# Side-chain replacements in a minibinder against a CSD domain-containing protein

The target is a CSD domain-containing protein from unclassified Acidobacteriota.

Target sequence: MTGIVKKIDAQGFGIIDGADGSKVPFIRSDVMNRHILEPGQKVIFSVRRVKDQAFAENVVVMREQHNW

Starting binder sequence: SPKTPAEWEEAQMQALFILLYNHKKVDRYKRVLKGEASEGHKKLIERAEKLIGEFLDLYAAGKSPKELNAVLKELKAVLRPLKAAVRAAEAAQ

In silico complex, binder last:
């Protein structure tokens, strides 16, 4: 699934606005390609569900560079 | 002390994120101990998984941050002896 980082706090707690309109919580330790996380970054991720609660895993921040 | 609805919801969400951290620990502890876990450690893992489920039921029901944090406290207490076993197993590697 794709989405956009809506927010990330100093504790590494974040929310992704998923392309399907969902709001998916994640933690920084699930971000695979690291670096500084900022709101507005485009991501690809897997959705894990536990008792109907969705979480994002295997989060990859997509680079924007090849259009420039 | 009574707070805004937004502050209440934020406290519930912070508890959920702490639950996520502890859920990841359970996953890692299971992987590290894999088949080597004592019967006592297997029971602690099962209890931790039960507490995660109980937290998520309370969260879905909109229960207070105090109730959610009480479950997290119990979950952390269950995970403490598992952490010691996992660190010992990792050190042997």
């Amino acid at each position: 699934m794709t989405g956009i980082v809506k927010k990330i706090d100093a504790q590494g707690f974040g929310i992704i606005d998923g392309a399907d309109g969902s709001k998916v919580p994640f933690i920084r330790s699930d971000v695979m390609n690291r670096h500084i996380l900022e709101p507005g970054q485009k991501v690809i991720f897997s959705v894990r569900r536990v008792k109907d609660q969705a979480f994002a895993e295997n989060v990859v921040v997509m680079r924007e560079q090849h259009n420039w | 002390s009574p707070k805004t609805p937004a502050e209440w919801e934020e406290a519930q969400m912070q508890a959920l994120f702490i639950l996520l951290y502890n859920h990841k620990k359970v996953d890692r502890y299971k992987r590290v101990l894999k088949g080597e876990a004592s019967e006592g450690h297997k029971k602690l893992i099962e209890r931790a998984e039960k507490l995660i489920g109980e937290f998520l039921d309370l969260y879905a029901a909109g229960k207070s941050p105090k109730e959610l944090n009480a479950v997290l406290k119990e979950l952390k207490a269950v995970l403490r002896p598992l952490k010691a076993a996992v660190r010992a197993a990792e050190a042997a590697q």

All structures here are predicted, and every binding outcome is computed from their interfaces rather than measured.

## 1. Binder position 17

Replacing phenylalanine 17 with leucine is predicted to diminish binding. In the parent, the starting design, this ring on the binder's first helix lies against target Phe13, Gly14, Ile15 and Pro25. Leucine may fit that largely nonpolar patch less well, but the mutant cannot be placed reliably on the target, and the parent is kept.

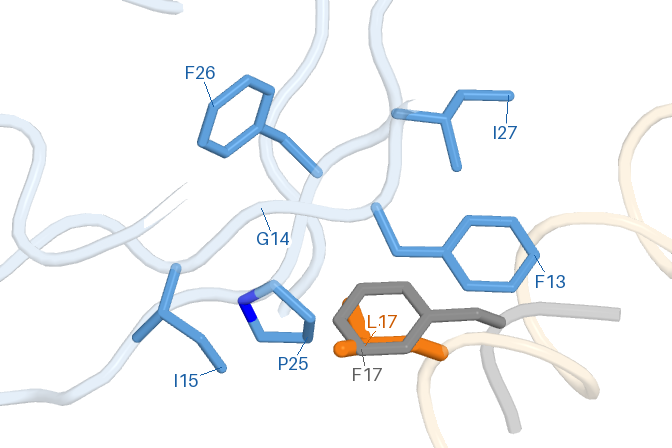
Phenylalanine 17 to leucine near target Phe13, Gly14, Ile15 and Pro25, with the old side chain gray, the new one orange and target residues blue. In every panel, a dashed line is a polar contact in that particular model; a bond that most other predictions lack is treated as absent in the text.

## 2. Binder positions 17 and 24

Together, phenylalanine 17 to histidine and lysine 24 to glutamate are expected to hurt. The parent's Lys24, also on the first helix, forms salt bridges with target Asp30 and Glu57, which glutamate would probably repel. With no dependable model of the complex, neither replacement can be singled out, and both are dropped.

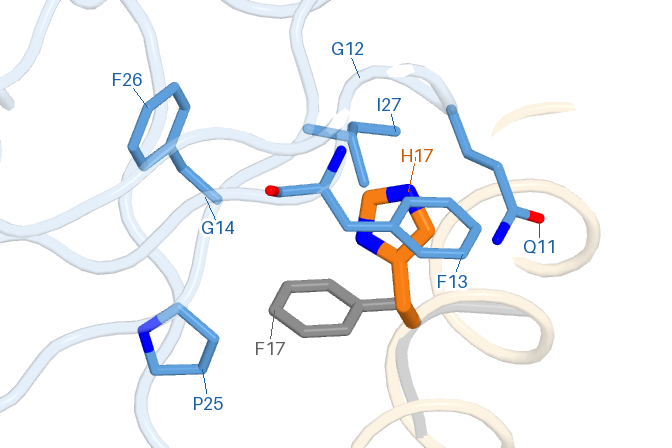
Phenylalanine 17 to histidine, laid onto the parent's pose near target Phe13, Gly14 and Pro25.

## 3. Binder position 17

Phenylalanine 17 to valine leaves predicted binding about the same. Valine still touches target Phe13, Ile15 and Pro25, though not Gly14. Binder Gln14 loses target Phe13, but binder Glu10 pairs with target Lys7, and binder Met13 meets target Ile15 and Lys23. These gains may offset the losses, so size alone seems not to explain leucine's result. The parent stays.

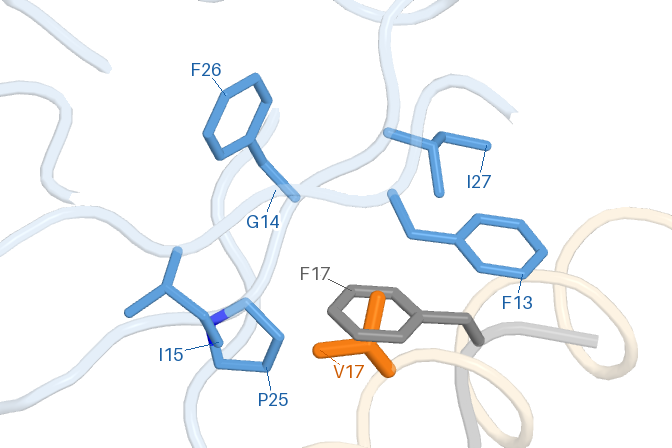
Phenylalanine 17 to valine beside target Phe13, Ile15 and Pro25.

## 4. Binder position 16

Changing leucine 16 to histidine is expected to hurt. This first-helix leucine rests on target Gln53 and Phe55, where a polar ring plausibly fits less well than a greasy side chain. The mutant's placement is too uncertain to confirm this, and leucine is retained.

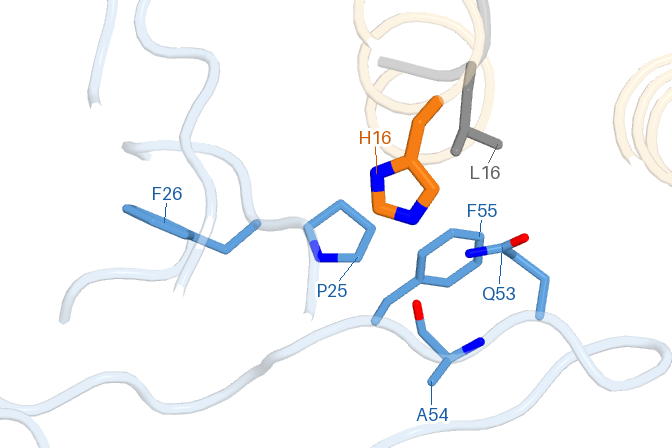
Leucine 16 to histidine, laid onto the parent's pose near target Gln53 and Phe55.

## 5. Binder position 57

Predicted binding diminishes with aspartate 57 to tryptophan. From the binder's second helix, the aspartate lies against Lys51 in a target loop and forms a salt bridge with it. Tryptophan removes the charge and adds bulk, either of which could matter. No trustworthy complex emerges, and the replacement is discarded.

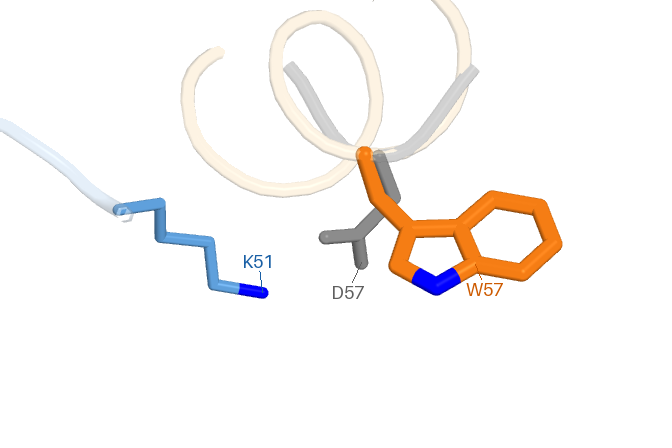
Aspartate 57 to tryptophan, laid onto the parent's pose beside target Lys51.

## 6. Binder position 57

Aspartate 57 to asparagine is predicted to diminish binding. Asparagine is close to aspartate in size and shape but cannot form a salt bridge with target Lys51. Although this mutant's position is also uncertain, the lost negative charge is the simplest explanation for both results here. Aspartate stays.

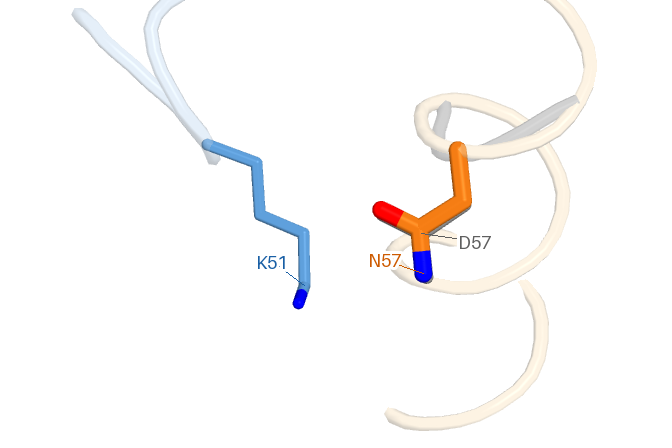
Aspartate 57 to asparagine beside target Lys51.

## 7. Binder position 53

Glycine 53 to glutamate is expected neither to help nor to hurt. This second-helix glycine only grazes target Lys51, whereas glutamate lies against it, without forming a salt bridge. Meanwhile binder Gln14 loses target Phe13, and binder Tyr21 loses target Phe13 and Ile27. The changes may cancel, and the parent is unchanged.

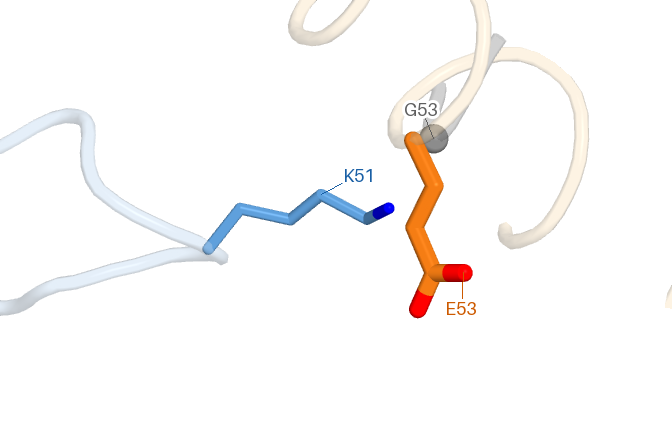
Glycine 53 to glutamate beside target Lys51.

## 8. Binder position 23

Histidine 23 to isoleucine is predicted to boost binding greatly. The histidine, on the first helix, hydrogen-bonds to target Arg48 and touches both it and Val50. Isoleucine gives up those contacts and settles against target Phe55, while binder Tyr21 loses target Phe13. Nonpolar contact with the Phe55 ring appears to be worth more than the hydrogen bond. This mutant becomes the parent.

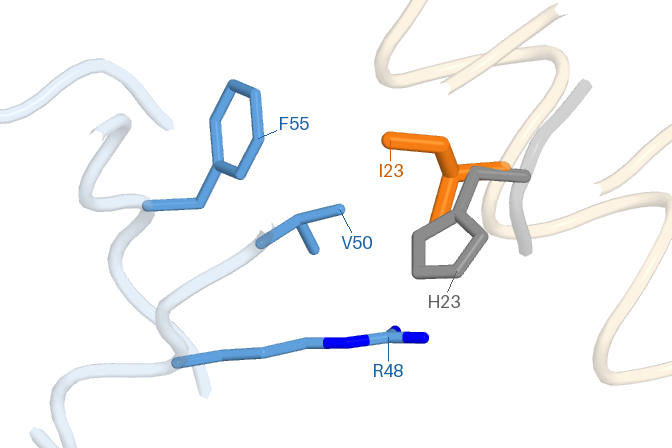
Histidine 23 to isoleucine among target Arg48, Val50 and Phe55.

## 9. Binder positions 24 and 60

The combination of lysine 24 to histidine and alanine 60 to lysine is expected to help. Lys24 pairs with target Asp30 and Glu57 but sits near the like-charged target Arg48. Histidine trades those salt bridges for a hydrogen bond to Asp30 and contact with target Ile27, and probably eases the repulsion. On the second helix, Lys60 just brushes target Asp52, where alanine had no lasting contact. The contacts change more at position 24, but neither replacement is tested alone, and both pass into the new parent.

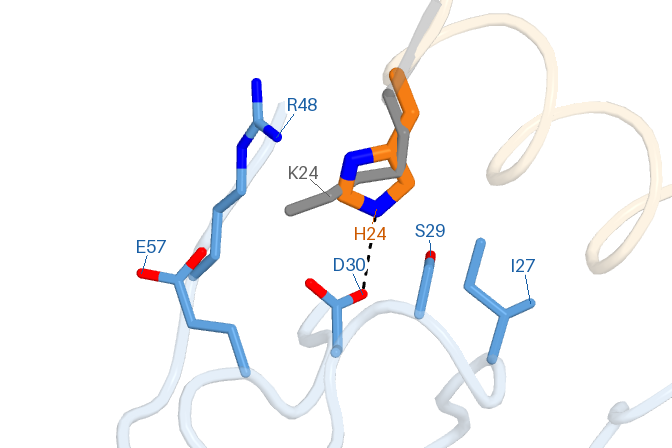
Lysine 24 to histidine near target Ile27, Asp30, Arg48 and Glu57.

## 10. Binder positions 16 and 53

Leucine 16 to tyrosine with glycine 53 to phenylalanine is predicted to diminish binding sharply. Tyrosine may be too bulky or polar for leucine's place against target Gln53 and Phe55, and phenylalanine adds a large ring near target Lys51. The complex is too uncertain to show which matters, and neither is kept.

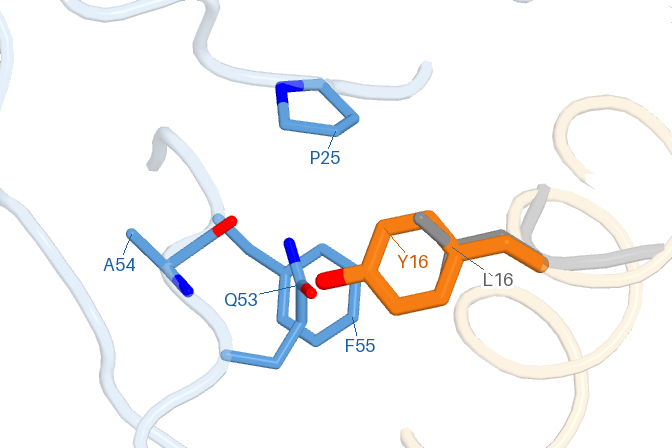
Leucine 16 to tyrosine, laid onto the parent's pose near target Gln53 and Phe55.

## 11. Binder positions 21 and 53

Little change in binding is predicted for tyrosine 21 to tryptophan plus glycine 53 to tyrosine. On the first helix, Tyr21 only skims target Ile27, while tryptophan reaches target Phe13. The new Tyr53 lies against target Lys51, which binder Leu56 no longer touches, and binder Ile23 gains target Val50. The parent stays, but this tolerance of a ring at position 53 casts suspicion on Tyr16 in the previous mutant.

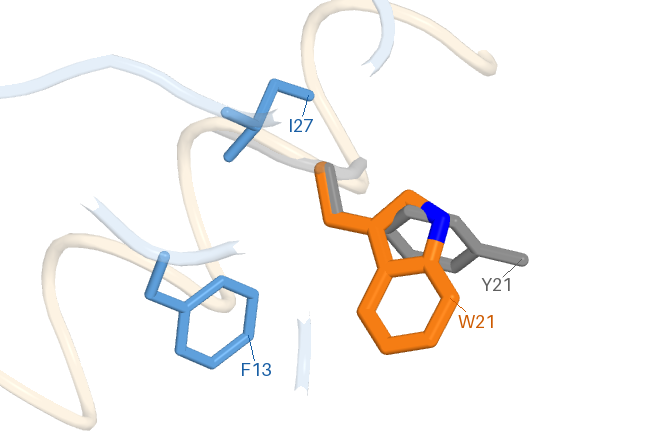
Tyrosine 21 to tryptophan beside target Phe13 and Ile27.

## 12. Binder positions 23 and 24

Isoleucine 23 to aspartate together with histidine 24 to glycine is expected to hurt badly. Aspartate puts a charge where isoleucine met target Phe55. Glycine removes the side chain that reached target Ile27 and Asp30, and may loosen the helix. Either could contribute, but no reliable bound arrangement is found, and the parent is retained.

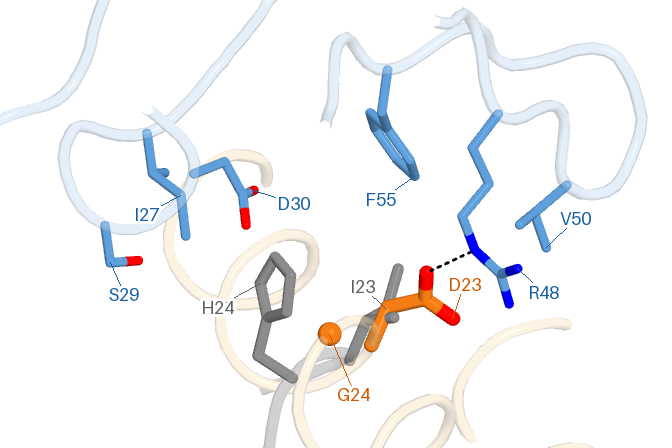
Isoleucine 23 to aspartate and histidine 24 to glycine near target Ile27, Asp30, Arg48 and Phe55.

## 13. Binder positions 14 and 23

A large drop in binding is predicted for glutamine 14 to arginine with isoleucine 23 to tyrosine. On the first helix, arginine keeps glutamine's contact with target Phe13 and adds a salt bridge to target Asp9 and a hydrogen bond to target Gln11. Tyrosine leaves target Phe55 for Arg48 and Val50, hydrogen-bonding to Arg48 as the original histidine did. That resemblance points to position 23, although the effects are not separated. Both replacements are dropped.

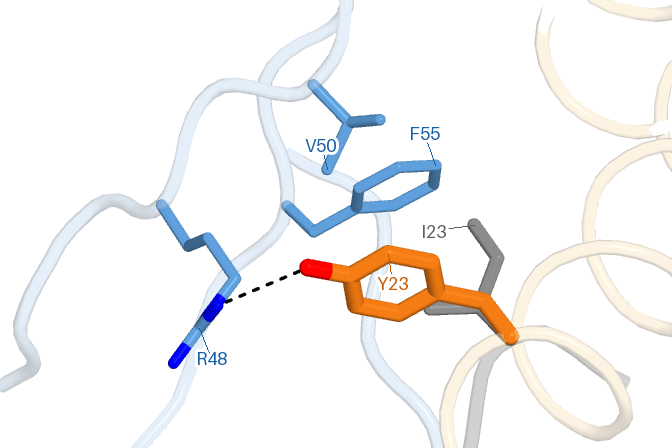
Isoleucine 23 to tyrosine among target Arg48, Val50 and Phe55.

## 14. Binder position 17

On its own, phenylalanine 17 to histidine is predicted to boost binding. Histidine keeps a ring against target Phe13 and Pro25, loses Ile15, and hydrogen-bonds to the backbone of Gly14. Binder Ile18 also comes to rest on target Phe13. A ring that can satisfy a backbone polar group seems to suit this patch. This suggests that Glu24 was the liability in mutant 2, though the parent has changed since. His17 is carried forward.

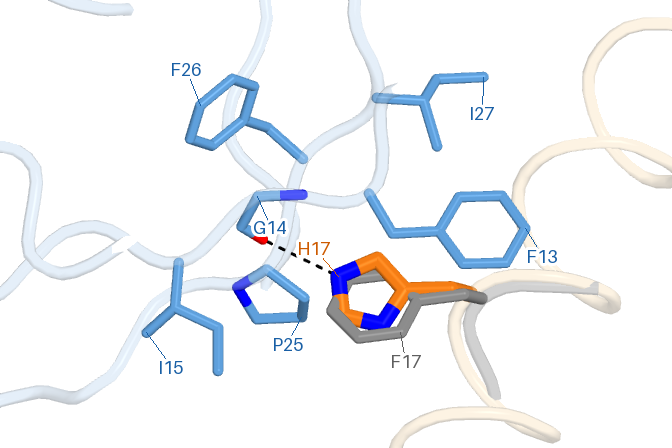
Phenylalanine 17 to histidine beside target Phe13, Gly14 and Pro25.

## 15. Binder positions 16 and 20

Leucine 16 to methionine and leucine 20 to alanine are jointly expected to hurt a great deal. Methionine preserves the contacts with target Gln53 and Phe55. Leu20, a helical turn away, spans target Phe26, Ile27 and Phe55, whereas alanine no longer reaches Phe26. An underfilled hydrophobic center is a likely cause, though methionine may contribute. Both leucines stay.

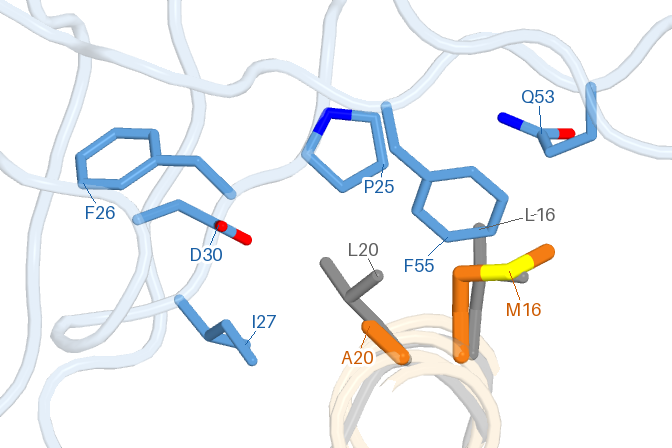
Leucine 20 to alanine and leucine 16 to methionine near target Phe26, Ile27, Gln53 and Phe55.

## 16. Binder positions 14 and 17

Glutamine 14 to arginine, combined with histidine 17 to phenylalanine, is predicted to diminish binding. Arginine keeps target Phe13 and hydrogen-bonds to target Gln11, this time without the Asp9 salt bridge. Phenylalanine regains target Ile15 but cannot hydrogen-bond to the Gly14 backbone, and binder Ile18 loses target Phe13. Undoing mutant 14 could account for the decline, leaving arginine's own effect unclear. The parent is kept.

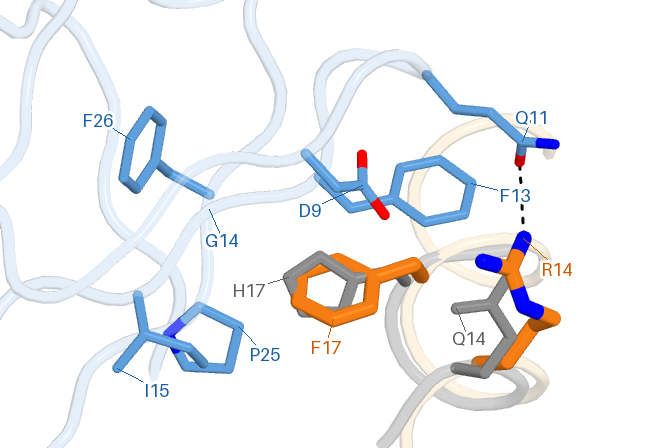
Histidine 17 to phenylalanine and glutamine 14 to arginine near target Gln11, Phe13, Gly14 and Ile15.

## 17. Binder positions 18 and 23

The pairing of isoleucine 18 to glutamine with isoleucine 23 to valine is expected to hurt. Glutamine still touches target Phe13 from the first helix, but with a more polar side chain. Valine, one carbon smaller than isoleucine, loses target Phe55 and only grazes Arg48. That loss fits the other results at position 23, though glutamine may share responsibility. Neither replacement is adopted.

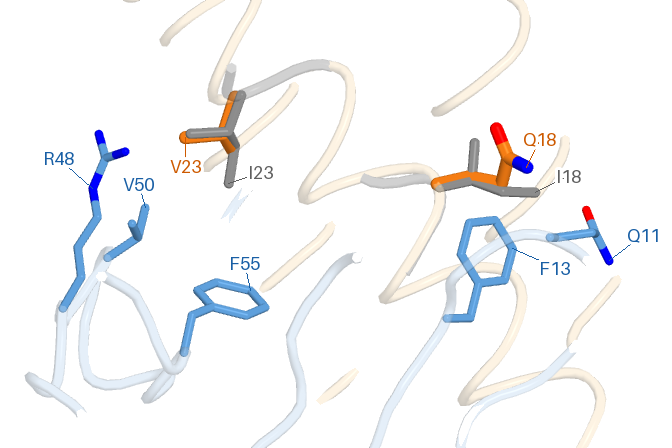
Isoleucine 18 to glutamine and isoleucine 23 to valine near target Phe13, Arg48 and Phe55.

## The final design and what the target favors

Mutant 14 is the best overall and is predicted to bind far better than the starting design, with a confidently modelled interface. It carries phenylalanine 17 to histidine, histidine 23 to isoleucine, lysine 24 to histidine and alanine 60 to lysine.

Final binder sequence: SPKTPAEWEEAQMQALHILLYNIHKVDRYKRVLKGEASEGHKKLIERAEKLIGEFLDLYKAGKSPKELNAVLKELKAVLRPLKAAVRAAEAAQ

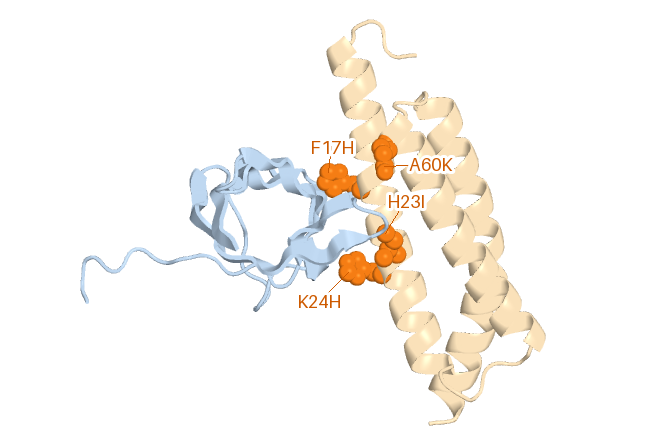
The final complex, with the target pale blue, the binder pale orange and side chains that differ from the start as orange spheres.

The predictions favor a nonpolar center on the binder's first helix, with Leu16, Leu20 and Ile23 gathered around target Phe55. Beside it, they favor small rings that both pack and hydrogen-bond: His17 at target Phe13 and the Gly14 backbone and, less certainly, His24 at target Ile27 and Asp30. Binder Gln14 and Ile18 also cover target Phe13. At the edges, binder Asp27 pairs with target Arg48, while binder Leu56 and Asp57 hold the loop around target Lys51.

The models argue against removing the negative charge at binder position 57, or placing histidine at 16 or 23 or leucine at 17. Evidence from paired replacements also cautions against tyrosine at 16, alanine at 20, aspartate, tyrosine or valine at 23, and glutamate or glycine at 24. Extra bulk at 21 and 53 brings no predicted gain, and added polar contacts do not appear to make up for lost packing on target Phe55.